The nanobody studied here covers a mostly helical surface on the BRCT domain of DNA ligase from Campylobacter curvus. The patch comprises the domain's C-terminal helix, loop residues at either end of it, and a tyrosine from an earlier helix. All structures and outcomes below come from computer modelling, so they are predictions of binding and not measurements.

Target sequence: ITQNAFSGKSVVITGTLSRPRDEIKAELEGYGAKVVGSVSKKTDFVLAGSNAGSKLQKAVELGVRVIDEGEFERLKLEI

Starting nanobody: QVQLVETGGGLVQAGGSLRLSCVASGGTSSIQLIGWFRQAPGKERDFVAGINWKYGSTYYQDSVKGRFTISRDNAKNTVYLQMNSLKPEDTAVYYCKALANDEYDPSIEIYVWGRGTLVTVSS

A model of the two together, with the target as the first chain:
Amino acid sequence: ITQNAFSGKSVVITGTLSRPRDEIKAELEGYGAKVVGSVSKKTDFVLAGSNAGSKLQKAVELGVRVIDEGEFERLKLEI
Amino acid sequence: QVQLVETGGGLVQAGGSLRLSCVASGGTSSIQLIGWFRQAPGKERDFVAGINWKYGSTYYQDSVKGRFTISRDNAKNTVYLQMNSLKPEDTAVYYCKALANDEYDPSIEIYVWGRGTLVTVSS
Repeated sequence: ITQNAFSGKSVVITGTLSRPRDEIKAELEGYGAKVVGSVSKKTDFVLAGSNAGSKLQKAVELGVRVIDEGEFERLKLEI
Repeated sequence: QVQLVETGGGLVQAGGSLRLSCVASGGTSSIQLIGWFRQAPGKERDFVAGINWKYGSTYYQDSVKGRFTISRDNAKNTVYLQMNSLKPEDTAVYYCKALANDEYDPSIEIYVWGRGTLVTVSS
């Protein structure tokens, strides 16, 4: 069984990314994540780009892990 | 398949600079990401810096931000790690790693490591 940081995780994408959002969404889904539209206590992490708005603030309020685009790319390389 | 060879390691005084090179060969159009990892004696292999092959975006471990710069030369299929303001704690074997797609079945992702290059930073 191949384990990675994304498998079985629920993820919200917010803010401006350096790569097309749909490409990043497809990669997350290919690693076994569910990309969802709203941040809740069940969200495993938020992938936040620049100028992230209310979804980032909601993640902070709920104590949901926040990663940036660089950490996303690093986690892929660490698999 | 993609192959990686690191060069440029050596002995350098604290505060000094060193530039590592990672030359990629074989199916290089299939590379998605290349990065540098390092392993100090008795420690796990730790991420240092990475670059997205297609988009050129870079990312760094916090402890090296501002001191290390990753870059690439597309014509030479080479990724560089410029290491400035070196500290004794930067002493490690530095490995290049790539995430690529298999040449025969592009739906398969593969990870490739180089053999490593030793960097020793003396006080």

Residues are numbered sequentially along each chain, without an antibody numbering scheme. At the start, binder L33 in CDR1 rests against target E73, K76 and L77. The binder's framework sets F37 against target L77 and E78, and F47 against target R74, while CDR2 and CDR3 supply further contacts. Each step makes one or more swaps in the parent sequence, meaning the best binder so far, and is compared with it.

Problem: Step 1 makes the swap G35V in CDR1. What does replacing this glycine do?

Solution: The variant ranks far worse. Binder G35 only grazes target L77, and with valine the nanobody cannot be placed reliably on the target. A branched side chain probably needs more room than this position offers.

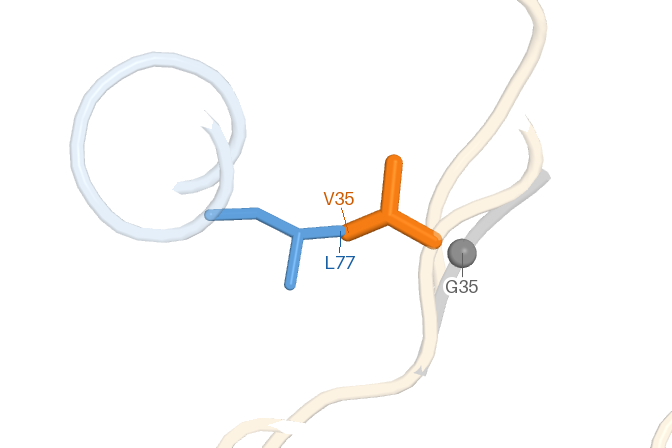
G35V is overlaid on the parent's pose beside target L77, with the old residue in gray, the new one in orange and the target in blue. The close-ups each come from a single predicted structure, whose polar contacts are dashed; the text follows the consensus of the predictions, so the two can differ.

Problem: Step 2 tries L99V in CDR3. How does one aliphatic residue compare with another?

Solution: The swap is predicted to be strongly deleterious. Binder L99 lightly brushes target Y31, K76 and L77, whereas the valine variant has no dependable binding pose. Such light contacts hardly explain the loss, though valine's shorter reach and branching near the backbone may matter.

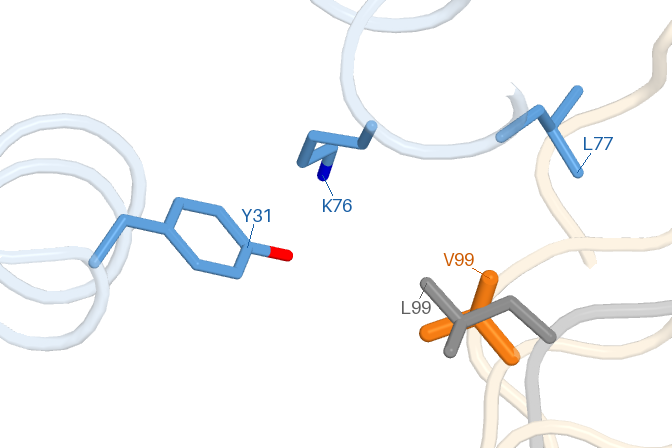
L99V is shown with target Y31, K76 and L77.

Problem: Step 3 introduces Y59E in CDR2. What follows when an acid replaces an aromatic ring?

Solution: It ranks better, and Y59E enters the parent sequence. The tyrosine lies against target G70, E73 and R74; glutamate keeps G70 and R74, despite sitting near the like charge of target D68. Binder N52 gains packing and a hydrogen bond with target E73, and binder L99 settles against target K76. These additions, perhaps helped by the positive charge of R74, may outweigh the repulsion.

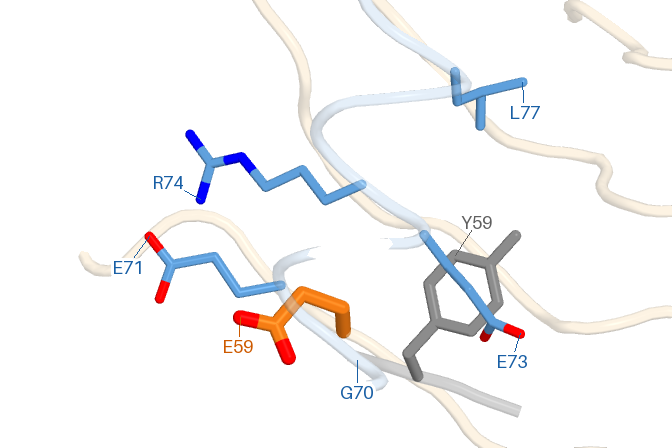
Y59E appears among target G70, E71, E73, R74 and L77.

Problem: Step 4 combines G50P+S57A, both in CDR2. How does the pair fare?

Solution: The pair ranks worse. Binder G50 skims target L77, while proline presses on target E73 and R74; position 57 stays marginal. Binder Y55 and E59 gain contacts, but binder Q32 and L99 lose their interactions with target K76, and binder F47 leaves target E78. The losses may dominate, although neither swap can be blamed alone.

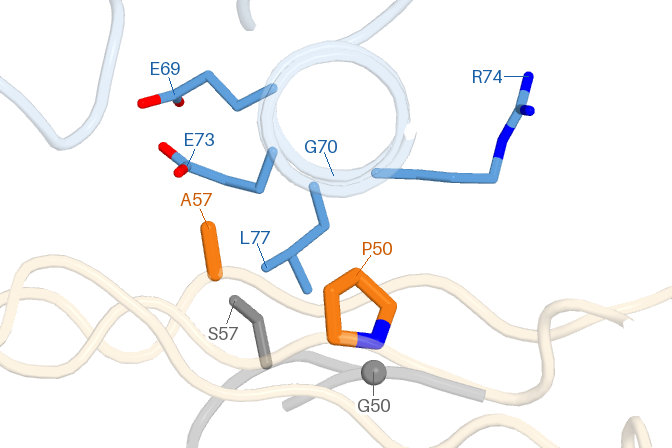
G50P+S57A is drawn with target E69, G70, E73, R74 and L77.

Problem: Step 5 tests G50D by itself. What is the effect of aspartate here?

Solution: The predicted effect is strongly deleterious. Glycine's faint contact with target L77 gives way to a complex that cannot be modelled with confidence. Added bulk and charge may both fit poorly beside that hydrophobic leucine.

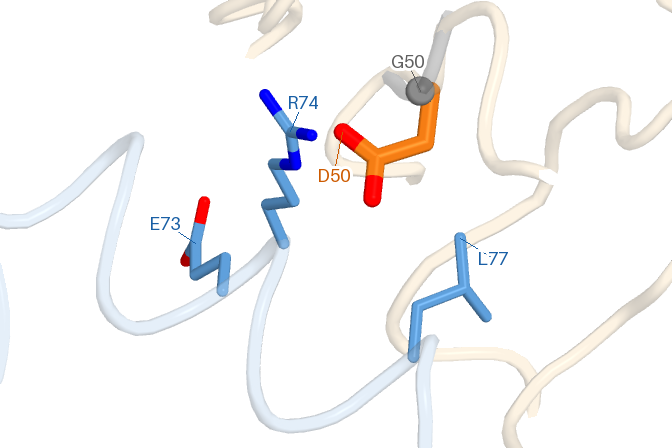
G50D is superimposed on the parent's pose near target E73, R74 and L77.

Problem: Step 6 makes Y111R in CDR3. How does arginine compare with tyrosine?

Solution: Arginine is predicted to be beneficial and is carried forward. It preserves the hydrogen bond to the backbone of target K76 and the packing with target I79, but gives up target L77. Binder N52 also loses its packing with target E73. The contacts do not explain the gain; one possibility is that a positive charge suits the acidic end of the target chain.

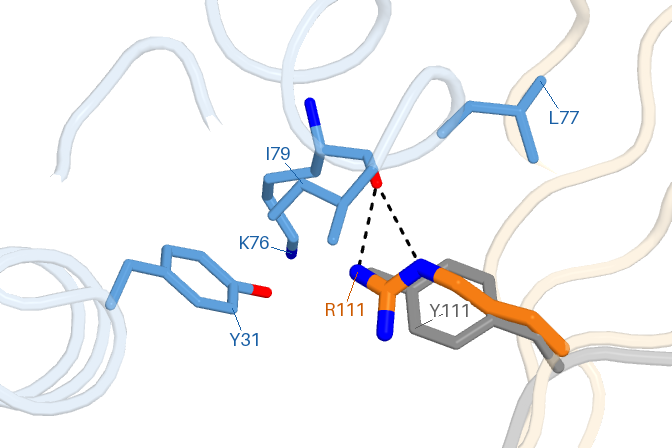
Y111R is shown beside target Y31, K76, L77 and I79.

Problem: Step 7 pairs G35V+E109V, in CDR1 and CDR3. What do the two valines do together?

Solution: They rank far worse. In the parent sequence, binder E109 lies against target Y31 and hydrogen-bonds to it, but the variant yields no trustworthy pose. G35V alone has a similar effect in step 1, so little can be inferred about E109V.

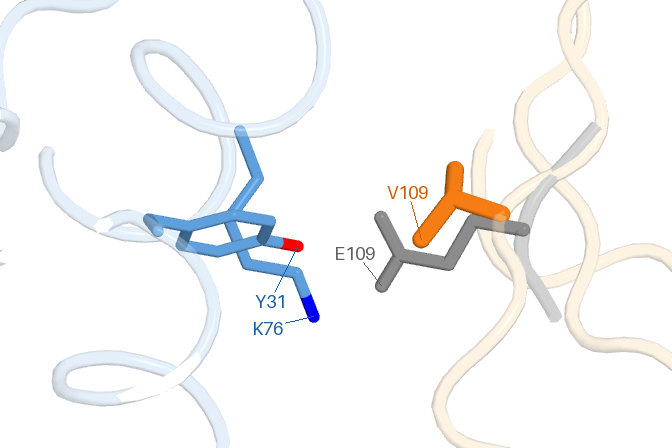
E109V is laid onto the parent's pose with target Y31 and K76.

Problem: Step 8 applies L33R+E59N, in CDR1 and CDR2. How does this change in charge play out?

Solution: The combination is predicted to be highly deleterious. Binder R33 forms a salt bridge with target E73 but lacks leucine's contact with target L77. Binder N59 bonds to the backbone of target G70 and lets go of target R74. Although binder Y55 picks up target R19 and E23, binder Q32, F47 and N52 all lose interactions. The new polar contacts apparently fail to compensate, and the two swaps' effects cannot be separated.

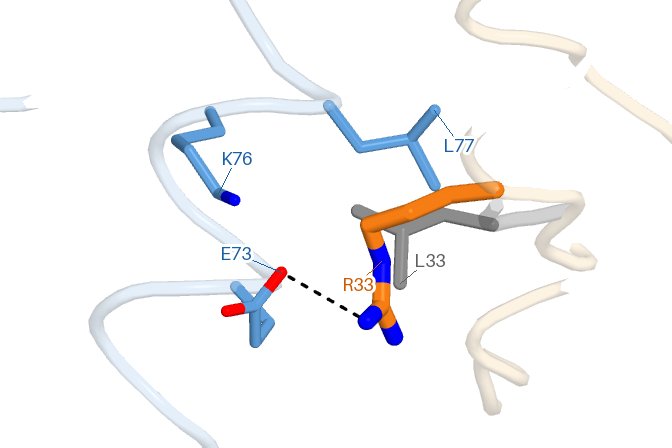
L33R appears with target E73, K76 and L77.

Problem: Step 9 makes Y55S+A98V, in CDR2 and CDR3. Where does this design rank?

Solution: It ranks better, and both swaps join the parent sequence. Binder position 55 has no persistent target contact before or after, and position 98 only brushes target L77 in either form. Binder N52 regains its packing with target E73. The benefit may therefore be indirect, and neither swap can claim it alone.

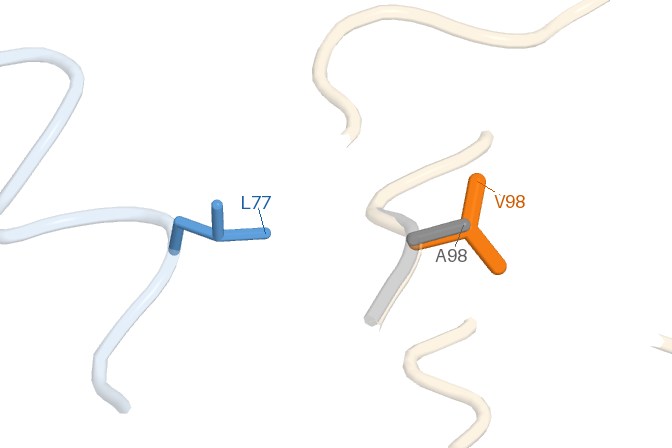
A98V is drawn next to target L77.

Problem: Step 10 tries V98R. What happens with a long, charged side chain at this CDR3 position?

Solution: The design ranks far worse. Binder V98 sits at the fringe of target L77, and arginine leaves the binding pose uncertain. Its size or charge may disturb the base of the loop.

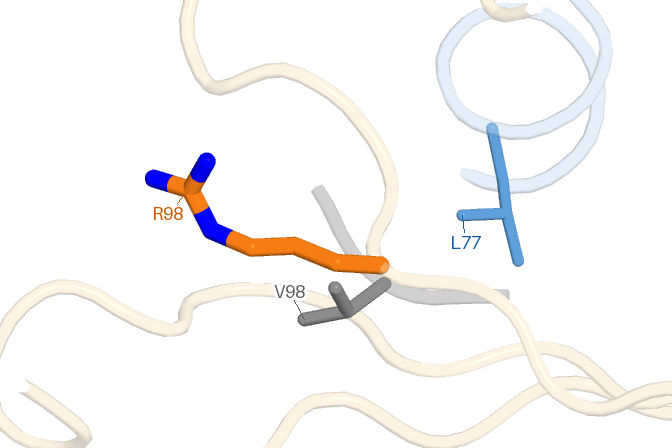
V98R is overlaid on the parent's pose beside target L77.

Problem: Step 11 makes R111S. How does a small polar residue perform here?

Solution: Serine is predicted to be strongly deleterious. Binder R111 bonds to the backbone of target K76 and leans on target I79, whereas serine holds no lasting contact. Binder K97 also stops packing against target L77. Serine is probably too short to span the gap.

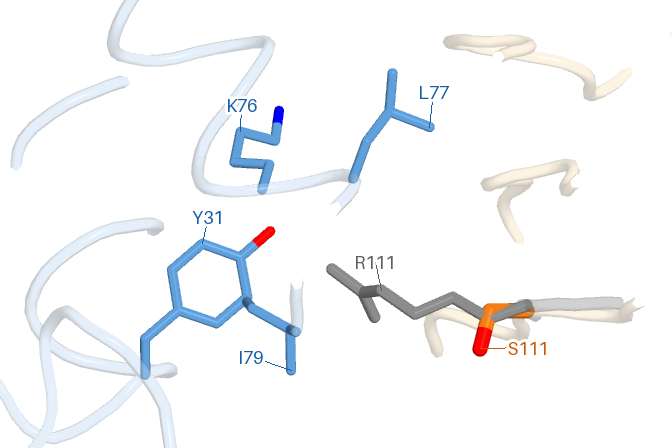
R111S is shown with target Y31, K76, L77 and I79.

Problem: Step 12 combines G35E+R111K, in CDR1 and CDR3. What is the result?

Solution: This variant ranks far worse, with no reliable pose from which to read new contacts. Crowding at binder position 35, near target L77, would agree with step 1. Lysine is not tested alone, so its ability to replace binder R111 remains open.

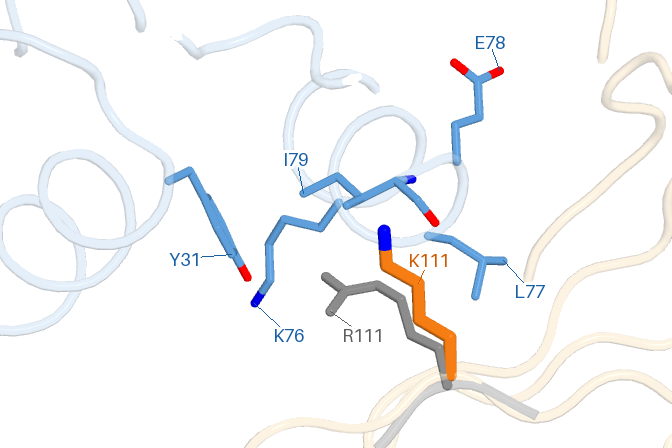
R111K is superimposed on the parent's pose with target Y31, K76, L77, E78 and I79.

Problem: Step 13 introduces E59T+L99D. What comes of removing an acid from CDR2 and adding one to CDR3?

Solution: A large deleterious effect is predicted. Binder T59 keeps target R74 and bonds to the backbone of target G70, while position 99 moves from target K76 to L77. The nanobody shifts, and binder Q32 and R111 lose their hydrogen bonds to target K76. Aspartate against leucine is a plausible mismatch, but either swap could contribute.

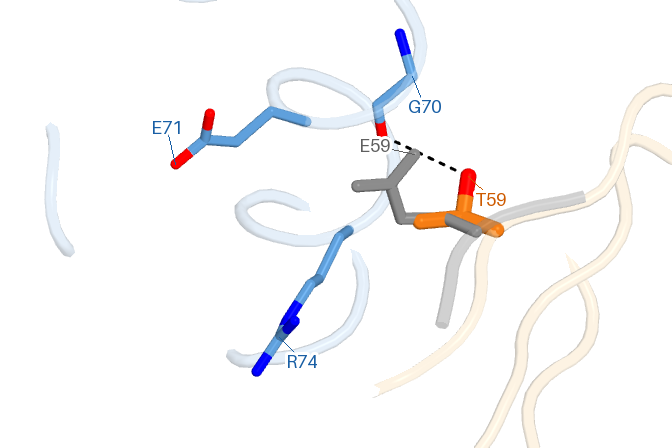
E59T appears beside target G70, E71 and R74.

Problem: Step 14 tests R111L. How does a hydrophobic side chain do at this position?

Solution: Leucine ranks far worse. It still meets target I79, but the hydrogen bond to the backbone of target K76 disappears. Binder Q32 also loses its bond to that lysine, although binder L33 gains packing there. Together, the tyrosine, arginine, serine and leucine results suggest that position 111 needs both reach and a hydrogen-bond donor.

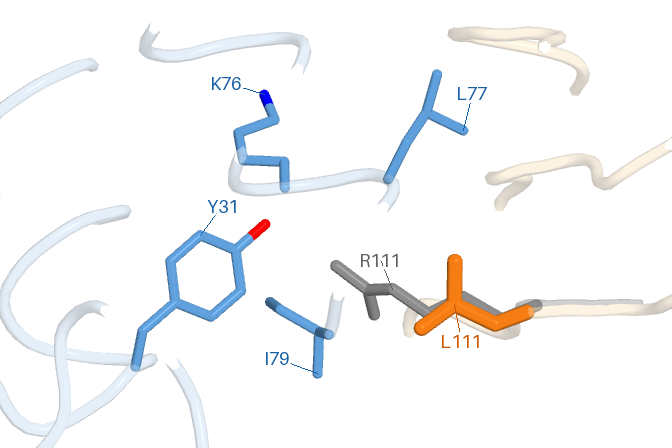
R111L is drawn with target Y31, K76, L77 and I79.

Problem: Step 15 makes L99F. What does an aromatic ring change in this part of CDR3?

Solution: The variant ranks worse. Binder L99 rests on target K76, whereas phenylalanine only skims target Y31, K76 and L77. Binder L33 gains contact with target K76 and binder R111 bonds to target Y31, but binder Q32 loses its hydrogen bond. Given the valine result too, leucine's shape seems to matter beyond its hydrophobicity.

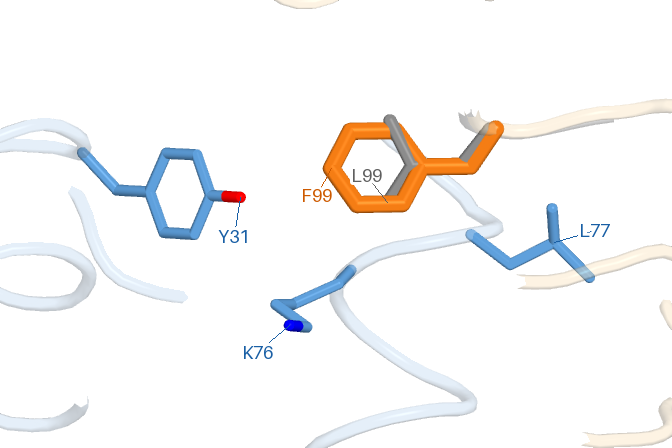
L99F is shown among target Y31, K76 and L77.

Problem: Step 16 tries E109I in CDR3. How does isoleucine compare with glutamate?

Solution: It is predicted to be strongly deleterious. Glutamate's hydrogen bond and packing with target Y31 both vanish, and isoleucine finds no stable partner. Binder L33, R111 and Q32 change as in step 15, so the new bond from binder R111 to target Y31 appears to be an inadequate substitute.

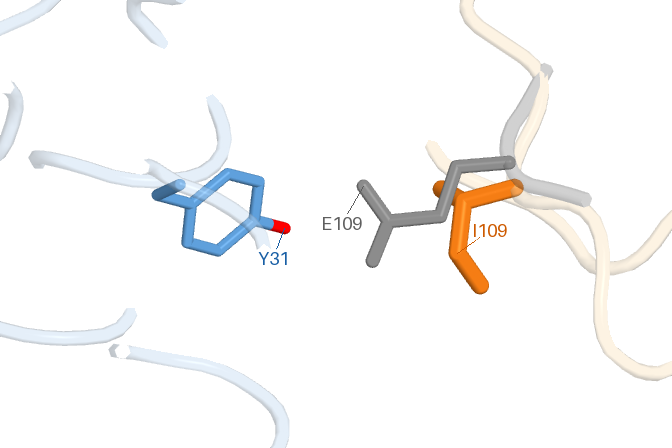
E109I appears next to target Y31.

Problem: Step 17 puts E109P at the same site. What does proline do?

Solution: Proline ranks worse than the parent sequence, though by less than isoleucine. It keeps a glancing contact with target Y31, but its side chain cannot accept a hydrogen bond from the hydroxyl. The changes elsewhere match step 16. Proline's rigidity may suit the loop well enough to soften the loss.

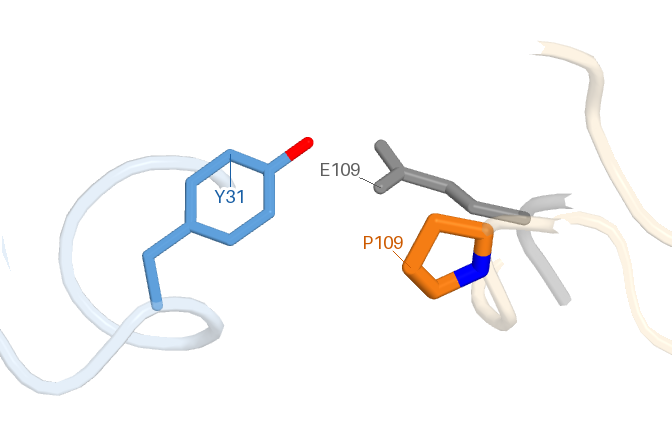
E109P is drawn with target Y31.

Problem: Step 18 makes V98S in CDR3. How does serine compare with valine?

Solution: The swap is predicted to be roughly neutral, and the parent sequence keeps V98. Both residues make only slight contact with target L77. Considering the arginine result, compactness seems to matter more here than hydrophobicity.

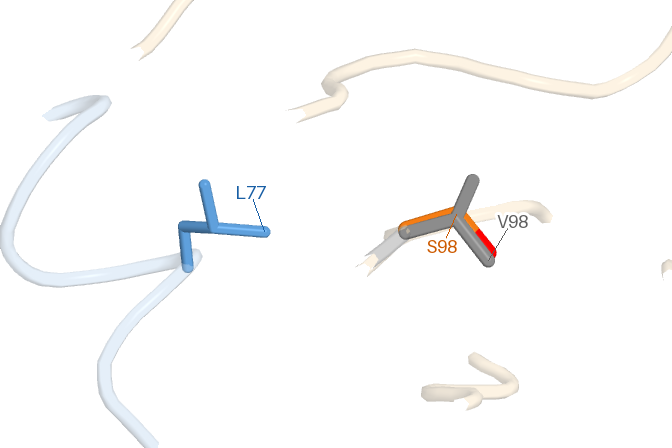
V98S is shown beside target L77.

The best design overall comes from step 9 and carries Y55S+Y59E+A98V+Y111R. It ranks far better than the starting nanobody, and its interface is predicted with confidence.

Final nanobody: QVQLVETGGGLVQAGGSLRLSCVASGGTSSIQLIGWFRQAPGKERDFVAGINWKSGSTEYQDSVKGRFTISRDNAKNTVYLQMNSLKPEDTAVYYCKVLANDEYDPSIEIRVWGRGTLVTVSS

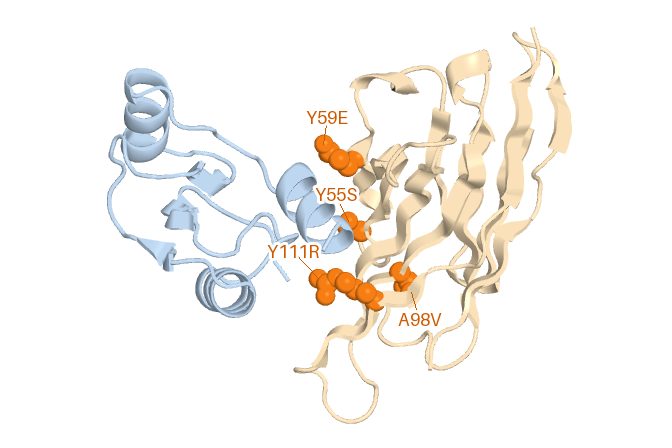
The whole final complex shows the target in pale blue and the binder in pale orange, with side chains that differ from the start as orange spheres.

The predictions favor a binder that lays hydrophobic side chains along the target's last helix and surrounds them with hydrogen bonds. Binder L33, F37 and F47 together cover target E73, R74, L77 and E78, while binder L99 fits against target K76. Binder Q32 bonds to target K76, binder N52 to target E73, and binder K97 to the backbone of target L77 and I79. Of these binder positions, only 99 is tested alone, and leucine outranks both valine and phenylalanine.

Elsewhere in the binder, the favored choices are glutamate at 109 to bond with target Y31, arginine at 111 to reach the backbone of target K76, and glutamate over tyrosine at 59, beside target R74. Glycine is preferred at binder positions 35 and 50, and a compact residue at 98. The predictions argue against adding bulk at those glycines, placing arginine at 98, using short or nonpolar residues at 111, or making 109 nonpolar. They also counsel care at binder positions that scarcely contact target L77, since a swap there can unsettle the entire modelled complex.